Interviewer: A proline sits in the loop that ends our target, a phage tail assembly chaperone from Pseudoxanthomonas, beside helices that mix hydrophobic and charged side chains. The binder is an antibody Fv.

The target sequence is: MRISDLHPGDRFKADVTIPLIGASPTTRTLTFRYRDKPALKLFVEKMEQLDDLQMVQEVVLGWDLEDEFTPENIRTFLDHVPEAALCILRTYMRESGLKVPANI

The starting design is: VH: EVQLVESGGGLVKPGGSLKLSCAASGFTISSRSMSWVRQSPEKRLEWVAEVRRGLGAKYYPDTLTGRFTISRDNAKNTLYLEMTSLRSEDTAMYYCASRERQPEYWGQGTLVTVSA VL: DIVMTQSPSSLAVSVGEKVTMSCRSSQSVLFILLEKDYLAWFQQKPGQSPKMLIYWASNRHSGVPDRFTGSGSGTDFTLTISSVQAEDLAVYYCKQSYDEPTFGGGTKLEIK

Modelled complex:
């Protein structure tokens, strides 16, 4: 077994539980960008300057929604699901092996 | 120079509503995360709401009952806090704050008194 | 919620003396990846709003005099004023922003 066998390659899938207005939460499977520790540090330093749309584009590569994964559809999604960006970010950080500040 | 000026405080009866304003100057309000923090008569500080820079996702403390709504008007460069179903324990000085990464700038506050 | 505990609740000193005050969090506020503590110090002078002095436990905010020093990591933090001035009469608060922001109860500094 090589060191390169100990990580998922360039991406990985994980489930995100997203609260919905007036309904039970929904769970969606997102495809996330794999980052090693140096790359994670650079991302976390950079993301303090990113808005929610930019942040989602930096960490998510695809989703299981029927809509095409495009910047326009990501914006529409975030406009309809106001807490989704935080849920996505926290899932990404947790699945990347980090305990994260809520105010990241 | 960053300046934040709160207004709209006053005396209200329990069960009433009030909308606070925070006029921002020296920066574009959507370029920073904006928040409301209140200070009780006992001098305890409590974070109340945040609206995130950019698209404006809104966040509230887990223990808040959902009676407060943060919003902003980018054309007027103004932050708002709408408070409903007010209670005596909501009596406090309400401060507006901006955050650029970690450094914060606070306004002077506006006093809300909830009393029968 | 992360509970912030400050001590002492008040103290009185003469101008020119060194002052230390403590802030303790119920959980670590250190983000290990960045090696940064999400801990800030605020000063509130009588009749004024709070003003940030320190962020990331030890970084001085713009315009804050060198006599103010923040130190500590994890759960235990200290604000030190190396030579107290008359204008330092205030209540000092710590705040964590690692999780949902919470503030300590304050330390009141009086000048003898």
């Amino acid at each position: 077994m090589r060191i390169s066998d100990l990580h998922p390659g360039d991406r990985f899938k994980a489930d995100v539980t997203i609260p919905l207005i007036g309904a039970s939460p929904t769970t969606r499977t997102l495809t996330f960008r794999y980052r090693d520790k140096p790359a994670l540090k650079l991302f976390v330093e950079k993301m303090e300057q990113l808005d929610d749309l930019q942040m989602v584009q930096e960490v998510v590569l695809g989703w299981d929604l029927e809509d095409e994964f495009t910047p326009e559809n990501i914006r529409t999604f975030l406009d309809h699901v106001p807490e989704a960006a935080l849920c996505i970010l926290r899932t990404y950080m947790r699945e990347s092996g980090l305990k994260v500040p809520a105010n990241i | 120079e960053v300046q934040l000026v709160e207004s709209g405080g006053g005396l209200v009866k329990p069960g009433g509503s009030l909308k606070l304003s925070c006029a921002a100057s020296g920066f574009t309000i959507s370029s920073r995360s904006m928040s409301w923090v209140r200070q009780s008569p006992e001098k305890r500080l409590e974070w109340v709401a945040e609206v995130r820079r950019g698209l404006g996702a809104k966040y509230y403390p887990d223990t808040l009952t959902g009676r407060f709504t943060i919003s902003r008007d980018n054309a007027k460069n103004t932050l708002y806090l709408e408070m409903t179903s007010l209670r005596s324990e909501d009596t406090a000085m309400y401060y507006c704050a901006s955050r650029e990464r970690q450094p914060e700038y606070w306004g002077q506050g506006t006093l809300v008194t909830v009393s029968a | 919620d992360i509970v912030m505990t400050q001590s002492p609740s008040s103290l009185a000193v003469s101008v020119g003396e060194k002052v230390t005050m403590s802030c303790r969090s119920s959980q670590s506020v250190l983000f290990i990846l960045l090696e940064k503590d999400y801990l800030a110090w605020f000063q509130q002078k009588p009749g004024q709003s709070p003003k940030m002095l320190i962020y990331w436990a030890s970084n001085r905010h713009s315009g804050v005099p060198d006599r103010f020093t923040g130190s500590g990591s994890g759960t235990d933090f200290t604000l030190t004023i190396s030579s107290v001035q008359a204008e330092d009469l205030a209540v000092y608060y710590c705040k964590q922003s690692y999780d949902e922001p919470t503030f300590g109860g304050g330390t009141k500094l009086e000048i003898k």

What kind of evidence are we discussing?

Designer: Every structure and binding verdict here comes from computation, not experiment. Numbering runs sequentially along each chain and follows no antibody scheme. Binder residues are marked heavy or light, and all others are the target's.

Interviewer: Would the light F31Y mutant be preferred over the starting design for engaging the target?

Designer: No, the start is predicted to bind better and remains the current lead. The substitution adds a hydroxyl to a ring in CDR-L1, but neither design docks reliably, so contacts cannot explain the difference.

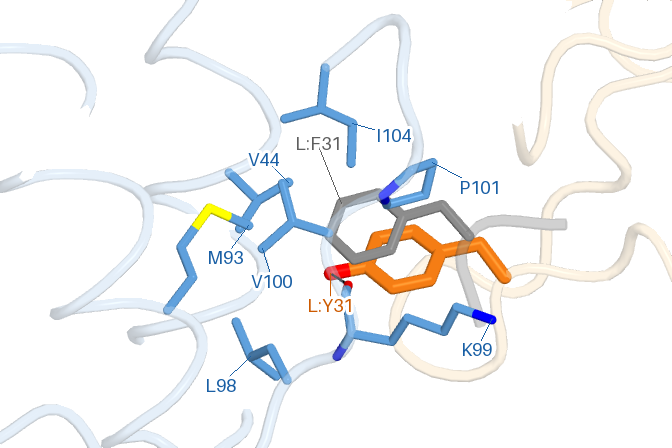
Light F31Y with target Val44, Met93 and Pro101, showing the old side chain in gray, the new one in orange and target residues in blue. These views use one predicted model apiece and draw its polar contacts as dashes; only those that persist from model to model count as bonds in the text.

Interviewer: Is the light S97I mutant a weaker or stronger partner?

Designer: Stronger, the prediction suggests, and it becomes the current lead. A definite binding arrangement emerges, with the backbone of light Ile97 in CDR-L3 hydrogen-bonded to Asn103. Since that bond uses the main chain, isoleucine may help by shaping the loop.

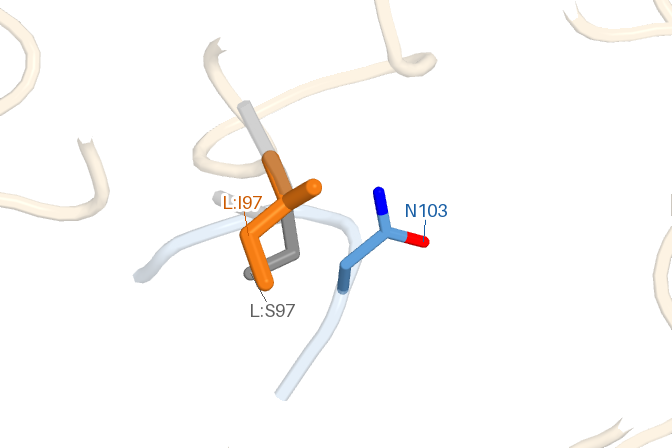
Light S97I with target Asn103.

Interviewer: On this new background, does light F31Y sacrifice binding strength?

Designer: Yes, a great deal of predicted strength is sacrificed. Light Phe31 nestles against Val44, Met93, Pro101 and Ile104, whereas the tyrosine mutant cannot be placed with confidence. Those nonpolar surroundings probably accommodate a hydroxyl poorly.

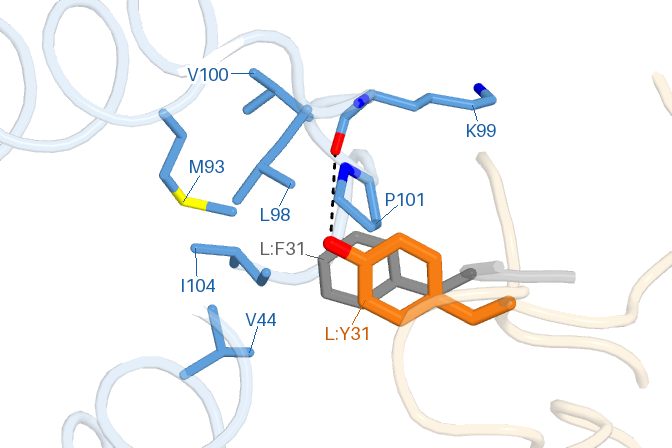
Light F31Y with target Val44, Met93, Pro101 and Ile104.

Interviewer: Does heavy G56N retain, exceed or fall short of the current lead's binding?

Designer: It retains it, as modelled. Heavy Gly56 in CDR-H2 has no lasting contact, and the asparagine only grazes Asp52, while heavy Leu55 loses touch with Leu78. The substitution is not kept.

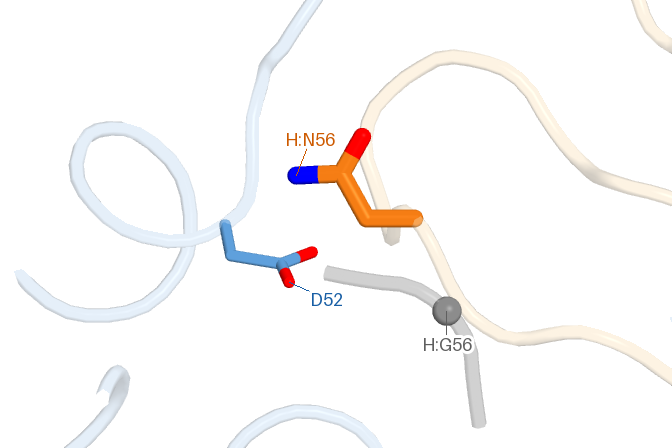
Heavy G56N with target Asp52.

Interviewer: Quick question: do light F31D, L33M and Y38V together improve binding?

Designer: No, predicted binding is far worse. In the current lead, light Phe31 fills its hydrophobic patch, light Leu33 lies against Lys37, Leu40, Lys41, Val44 and Leu98, and light Tyr38 meets Pro101. The mutant has no dependable placement. Burying aspartate is a plausible cost, but these CDR-L1 changes cannot be judged separately.

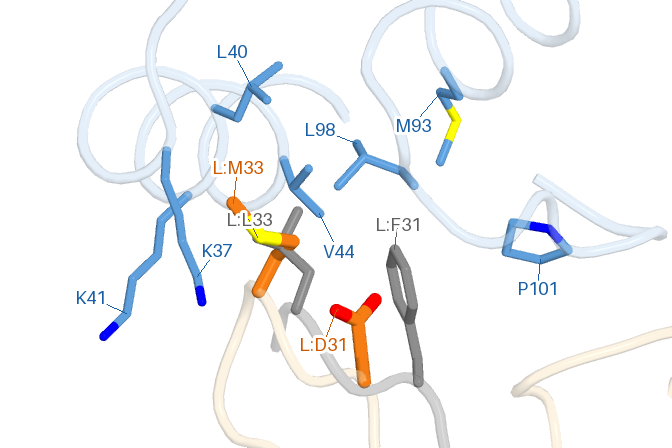
Light L33M and F31D with target Leu40, Val44, Leu98 and Pro101.

Interviewer: Would light Y98A be preferred over the current lead?

Designer: No, the lead is expected to bind far better. Light Tyr98 in CDR-L3 rests on Pro101 and makes a main-chain hydrogen bond with the backbone of Ala102. With alanine, the docking becomes uncertain. Alanine could still form that bond, so the missing ring against proline is the likelier cause.

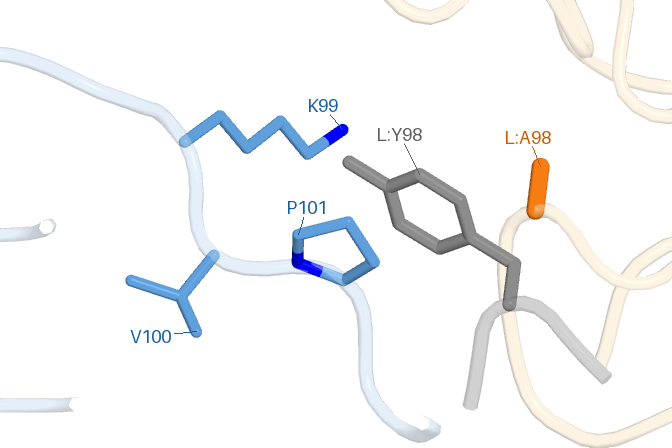
Light Y98A with target Lys99, Val100 and Pro101.

Interviewer: Is a mutant combining heavy S33H, heavy R53K and light L33I a weaker or stronger partner?

Designer: Much stronger, by prediction, and all three substitutions enter the current lead. Heavy position 33 in CDR-H1 has no stable contact before or after. Heavy Arg53 hydrogen-bonds to the Leu50 backbone, while its lysine replacement leans on Asp51. Light Ile33 keeps the leucine's partners except Lys37.

Elsewhere, heavy Arg52 gains packing and a salt bridge with Asp52, heavy Leu55 reaches Leu53, and light Tyr38 eases off Pro101. CDR-H2 may now fit this acidic stretch better, though no single substitution can take the credit from this comparison.

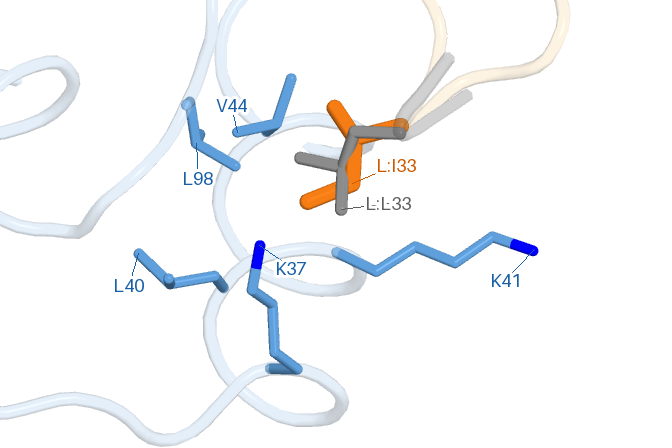
Light L33I with target Lys37, Leu40, Lys41, Val44 and Leu98.

Interviewer: Does light I33R sacrifice binding strength?

Designer: Yes, the computed loss is large. Light Ile33 sits against Leu40, Lys41, Val44 and Leu98, and with arginine no convincing complex forms. A long, positive side chain probably suits neither the hydrophobic surface nor the nearby lysines.

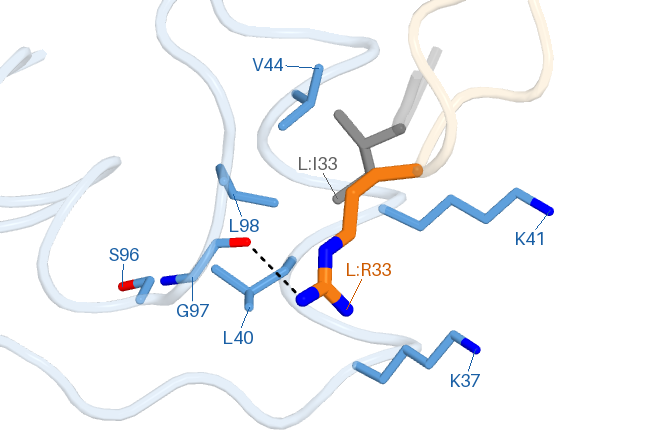
Light I33R with target Leu40, Lys41, Val44 and Leu98.

Interviewer: Does heavy A57H retain, exceed or fall short of the lead's binding?

Designer: It falls far short in the prediction. Heavy Ala57 fits against Pro82 and Glu83. Histidine meets Glu83 and Leu86 instead, and heavy Arg52 loses both Leu86 and Asp52, salt bridge included. The larger ring seems to crowd that arginine out.

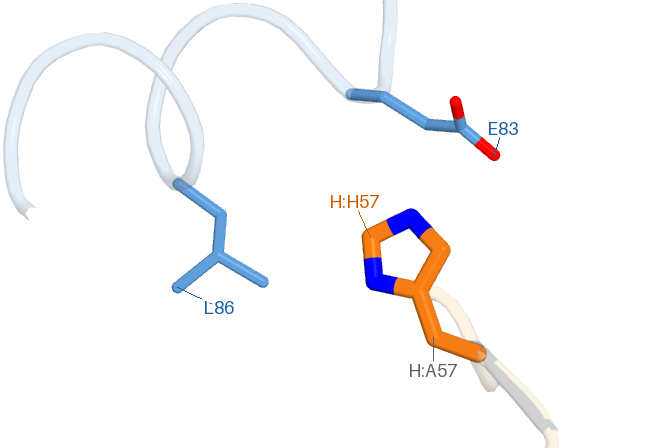
Heavy A57H with target Glu83 and Leu86, the old binder laid onto the new pose.

Interviewer: Do heavy G56N, light F31Y and light N59T make it bind better?

Designer: No, modelled binding is worse. The binder shifts, and light Tyr31 trades the phenylalanine's contacts with Val44 and Pro101 for Lys99, hydrogen-bonding to its backbone. Heavy position 56 loses its faint touch on Pro82 and Glu83, and light position 59 in CDR-L2 has no steady partner either way.

Heavy His33 gains a hydrogen bond to Glu48, and heavy Glu50 one to Asn103, while heavy Arg52 leaves Asp52 and Leu86 for Ile104. The new bonds apparently fail to repay the lost packing and salt bridge.

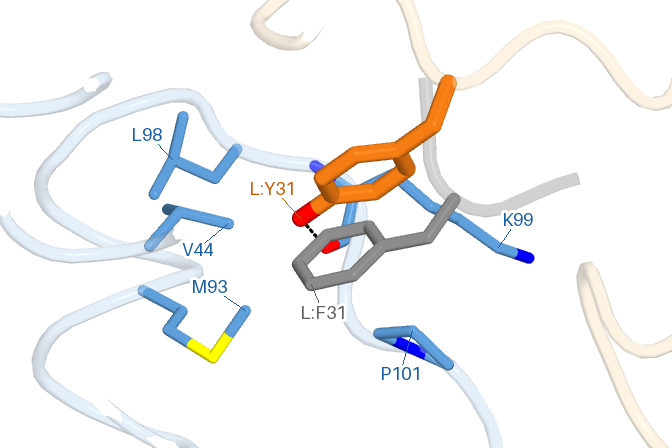
Light F31Y with target Val44, Lys99 and Pro101.

Interviewer: Would light I33L alone be preferred over the current lead?

Designer: No, the lead is predicted to bind better. Leucine keeps Lys41, Val44 and Leu98 but misses Leu40. Light Tyr38 regains Pro101, yet light Leu34 loses Glu45 and light Asp99 loses its hydrogen bond to the Ala102 backbone. This reversal isolates a benefit of isoleucine, whose branching near the backbone may position the surrounding loops better.

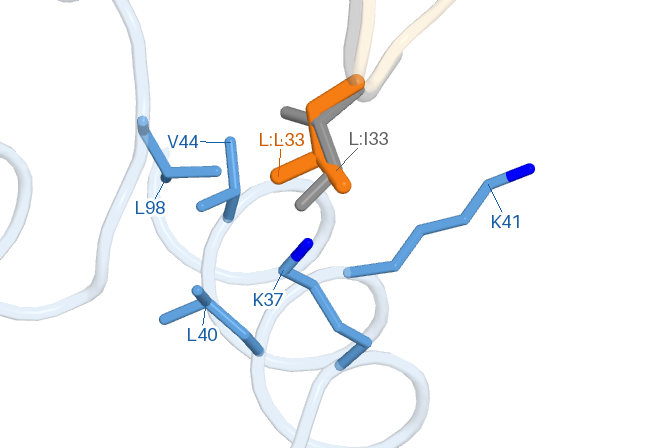
Light I33L with target Leu40, Lys41, Val44 and Leu98.

Interviewer: Is the mutant with heavy K53R, light I33L and light I97S weaker or stronger?

Designer: Weaker, it appears from the modelling. Heavy Arg53 keeps Asp51 and bonds to the backbones of Gln49 and Leu50, light Leu33 keeps the isoleucine's partners, and light Tyr38 regains Pro101. However, light Ser97 merely brushes Asn103, without the hydrogen bond, and light Asp99 lets go of Ala102. A looser hold on the target's tail may be responsible.

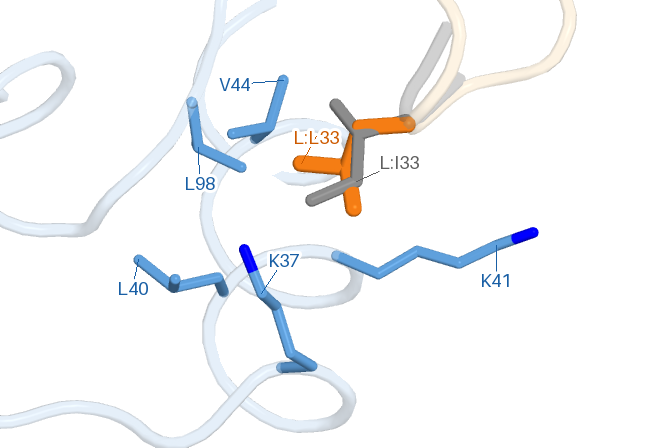
Light I33L with target Lys37, Leu40, Val44 and Leu98.

Interviewer: Do heavy R101T, light L34Y and light D99L sacrifice strength?

Designer: Yes, predicted strength drops sharply. In the lead, heavy Arg101 in CDR-H3 lies against Glu48, light Leu34 covers Val44 and Glu45, and light Asp99 holds Ala102. The mutant finds no trustworthy docking. It alters charge, bulk and hydrogen bonding at once, so the blame cannot be assigned.

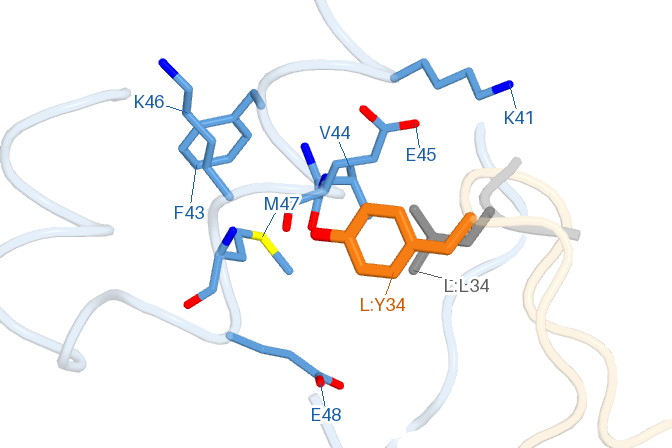
Light L34Y with target Val44, Glu45 and Glu48, the mutant laid onto the earlier design's pose.

Interviewer: Does heavy Y59N retain, exceed or fall short of the lead's binding?

Designer: It falls short, as computed. Heavy Tyr59 in CDR-H2 spans Glu83 and Leu86, while asparagine scarcely reaches Leu86. The shorter, polar side chain presumably cannot cover the helix as the ring does.

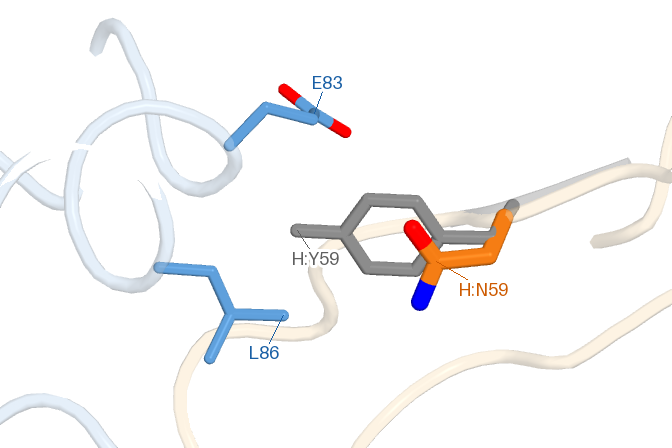
Heavy Y59N with target Glu83 and Leu86.

Interviewer: Briefly, does heavy L55F make it bind better?

Designer: No, predicted binding stays about the same, and leucine remains. Phenylalanine keeps Asp52, Leu53 and Leu78 and adds Arg75, Asp79 and Pro82, while the light Ile33 backbone gains a hydrogen bond to Lys41. But heavy Arg52 loses its Asp52 salt bridge and heavy Lys53 leaves Asp51, so gains and losses may cancel.

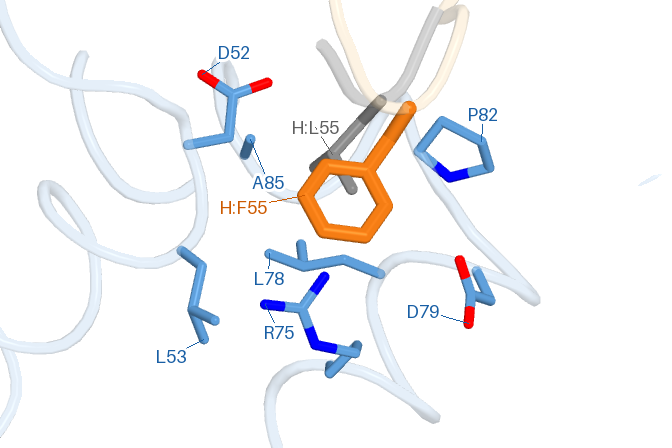
Heavy L55F with target Asp52, Leu53, Arg75, Leu78, Asp79 and Pro82.

Interviewer: Would heavy R101S with light I33L and Y38H be preferred?

Designer: No, the current lead is expected to bind better. Heavy Ser101 still meets Glu48, light Leu33 exchanges Leu40 for Lys37, and light His38 skims Pro101 and Asn103 as tyrosine does, though no longer Glu48. These modest differences explain little, but light I33L is already unfavorable alone.

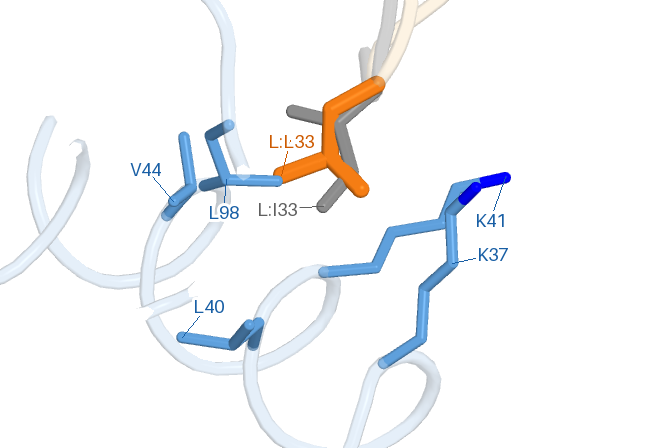
Light I33L with target Lys37, Leu40, Lys41 and Val44.

Interviewer: Is heavy R101Y with light I33Y and Y38S a weaker or stronger partner?

Designer: Far weaker, according to the prediction. The lead has heavy Arg101 on Glu48, light Ile33 on its hydrophobic patch and light Tyr38 at the edge of Pro101, but the mutant's position is unresolved. Tyrosine may be too bulky at light position 33, although the other substitutions could matter as much.

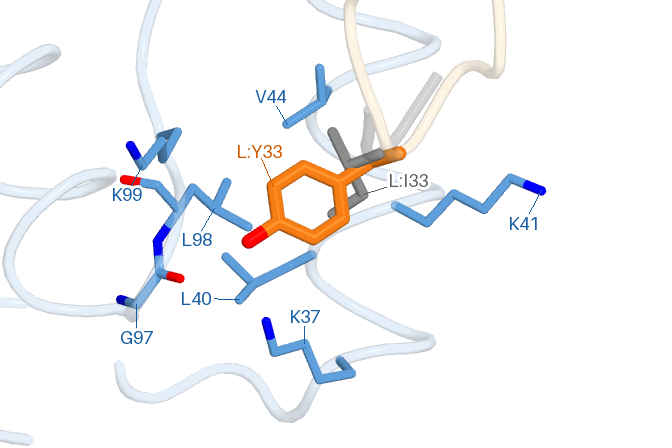
Light I33Y with target Leu40, Val44 and Leu98, the mutant laid onto the earlier design's pose.

Interviewer: Does light I32E sacrifice binding strength?

Designer: No, predicted strength improves, and this mutant becomes the current lead. Neither side chain at this CDR-L1 position touches the target consistently, so its contacts do not explain the gain. Glutamate might simply suit an exposed spot better.

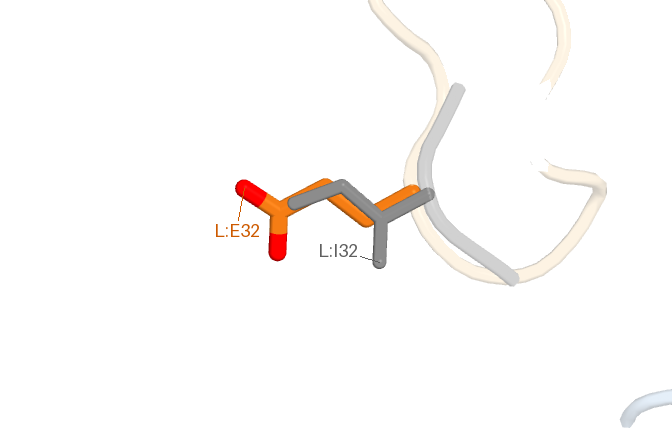
Light I32E, with no target residue close enough to be drawn.

Interviewer: Which design is best overall?

Designer: That one, carrying heavy S33H and R53K with light I32E, L33I and S97I. It is predicted to bind far better than the start, through a confidently modelled interface.

Its sequence is: VH: EVQLVESGGGLVKPGGSLKLSCAASGFTISSRHMSWVRQSPEKRLEWVAEVRKGLGAKYYPDTLTGRFTISRDNAKNTLYLEMTSLRSEDTAMYYCASRERQPEYWGQGTLVTVSA VL: DIVMTQSPSSLAVSVGEKVTMSCRSSQSVLFEILEKDYLAWFQQKPGQSPKMLIYWASNRHSGVPDRFTGSGSGTDFTLTISSVQAEDLAVYYCKQIYDEPTFGGGTKLEIK

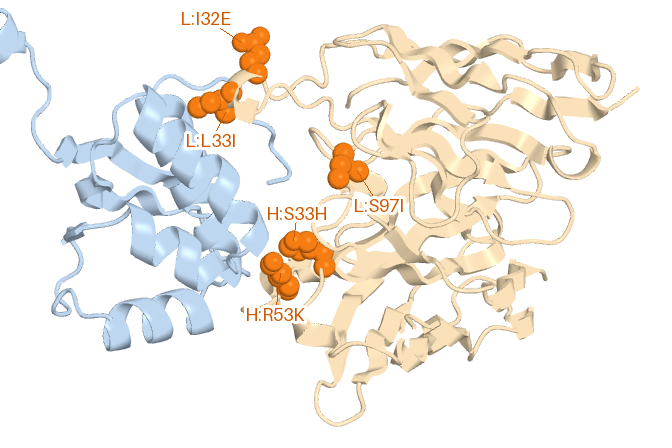
The whole final complex, with the target pale blue, the binder pale orange and side chains that differ from the start as orange spheres.

Interviewer: What does this target want from a binder?

Designer: The predictions favor a light chain that grips Pro101 and the hydrophobic surface beside it. That means rings at light Phe31 and Tyr98, isoleucine at light position 33, and light Leu34 against Val44. Light Ile97, Tyr98 and Asp99 secure Ala102 and Asn103 through hydrogen bonds involving backbone atoms. Glutamate is preferred to isoleucine at light position 32, just off the interface.

On the heavy chain, they favor positive side chains facing acidic ones: heavy Arg52 at Asp52, heavy Lys53 at Asp51 and heavy Arg101 at Glu48, though none is tested alone. They also favor a hydrophobic residue at heavy position 55, a small one at heavy 57 and an aromatic one at heavy 59.

They disfavor added polarity at light position 31, arginine or even leucine at light 33, removal of the ring at light 98, and bulk at heavy 57 that appears to displace the nearby salt bridge.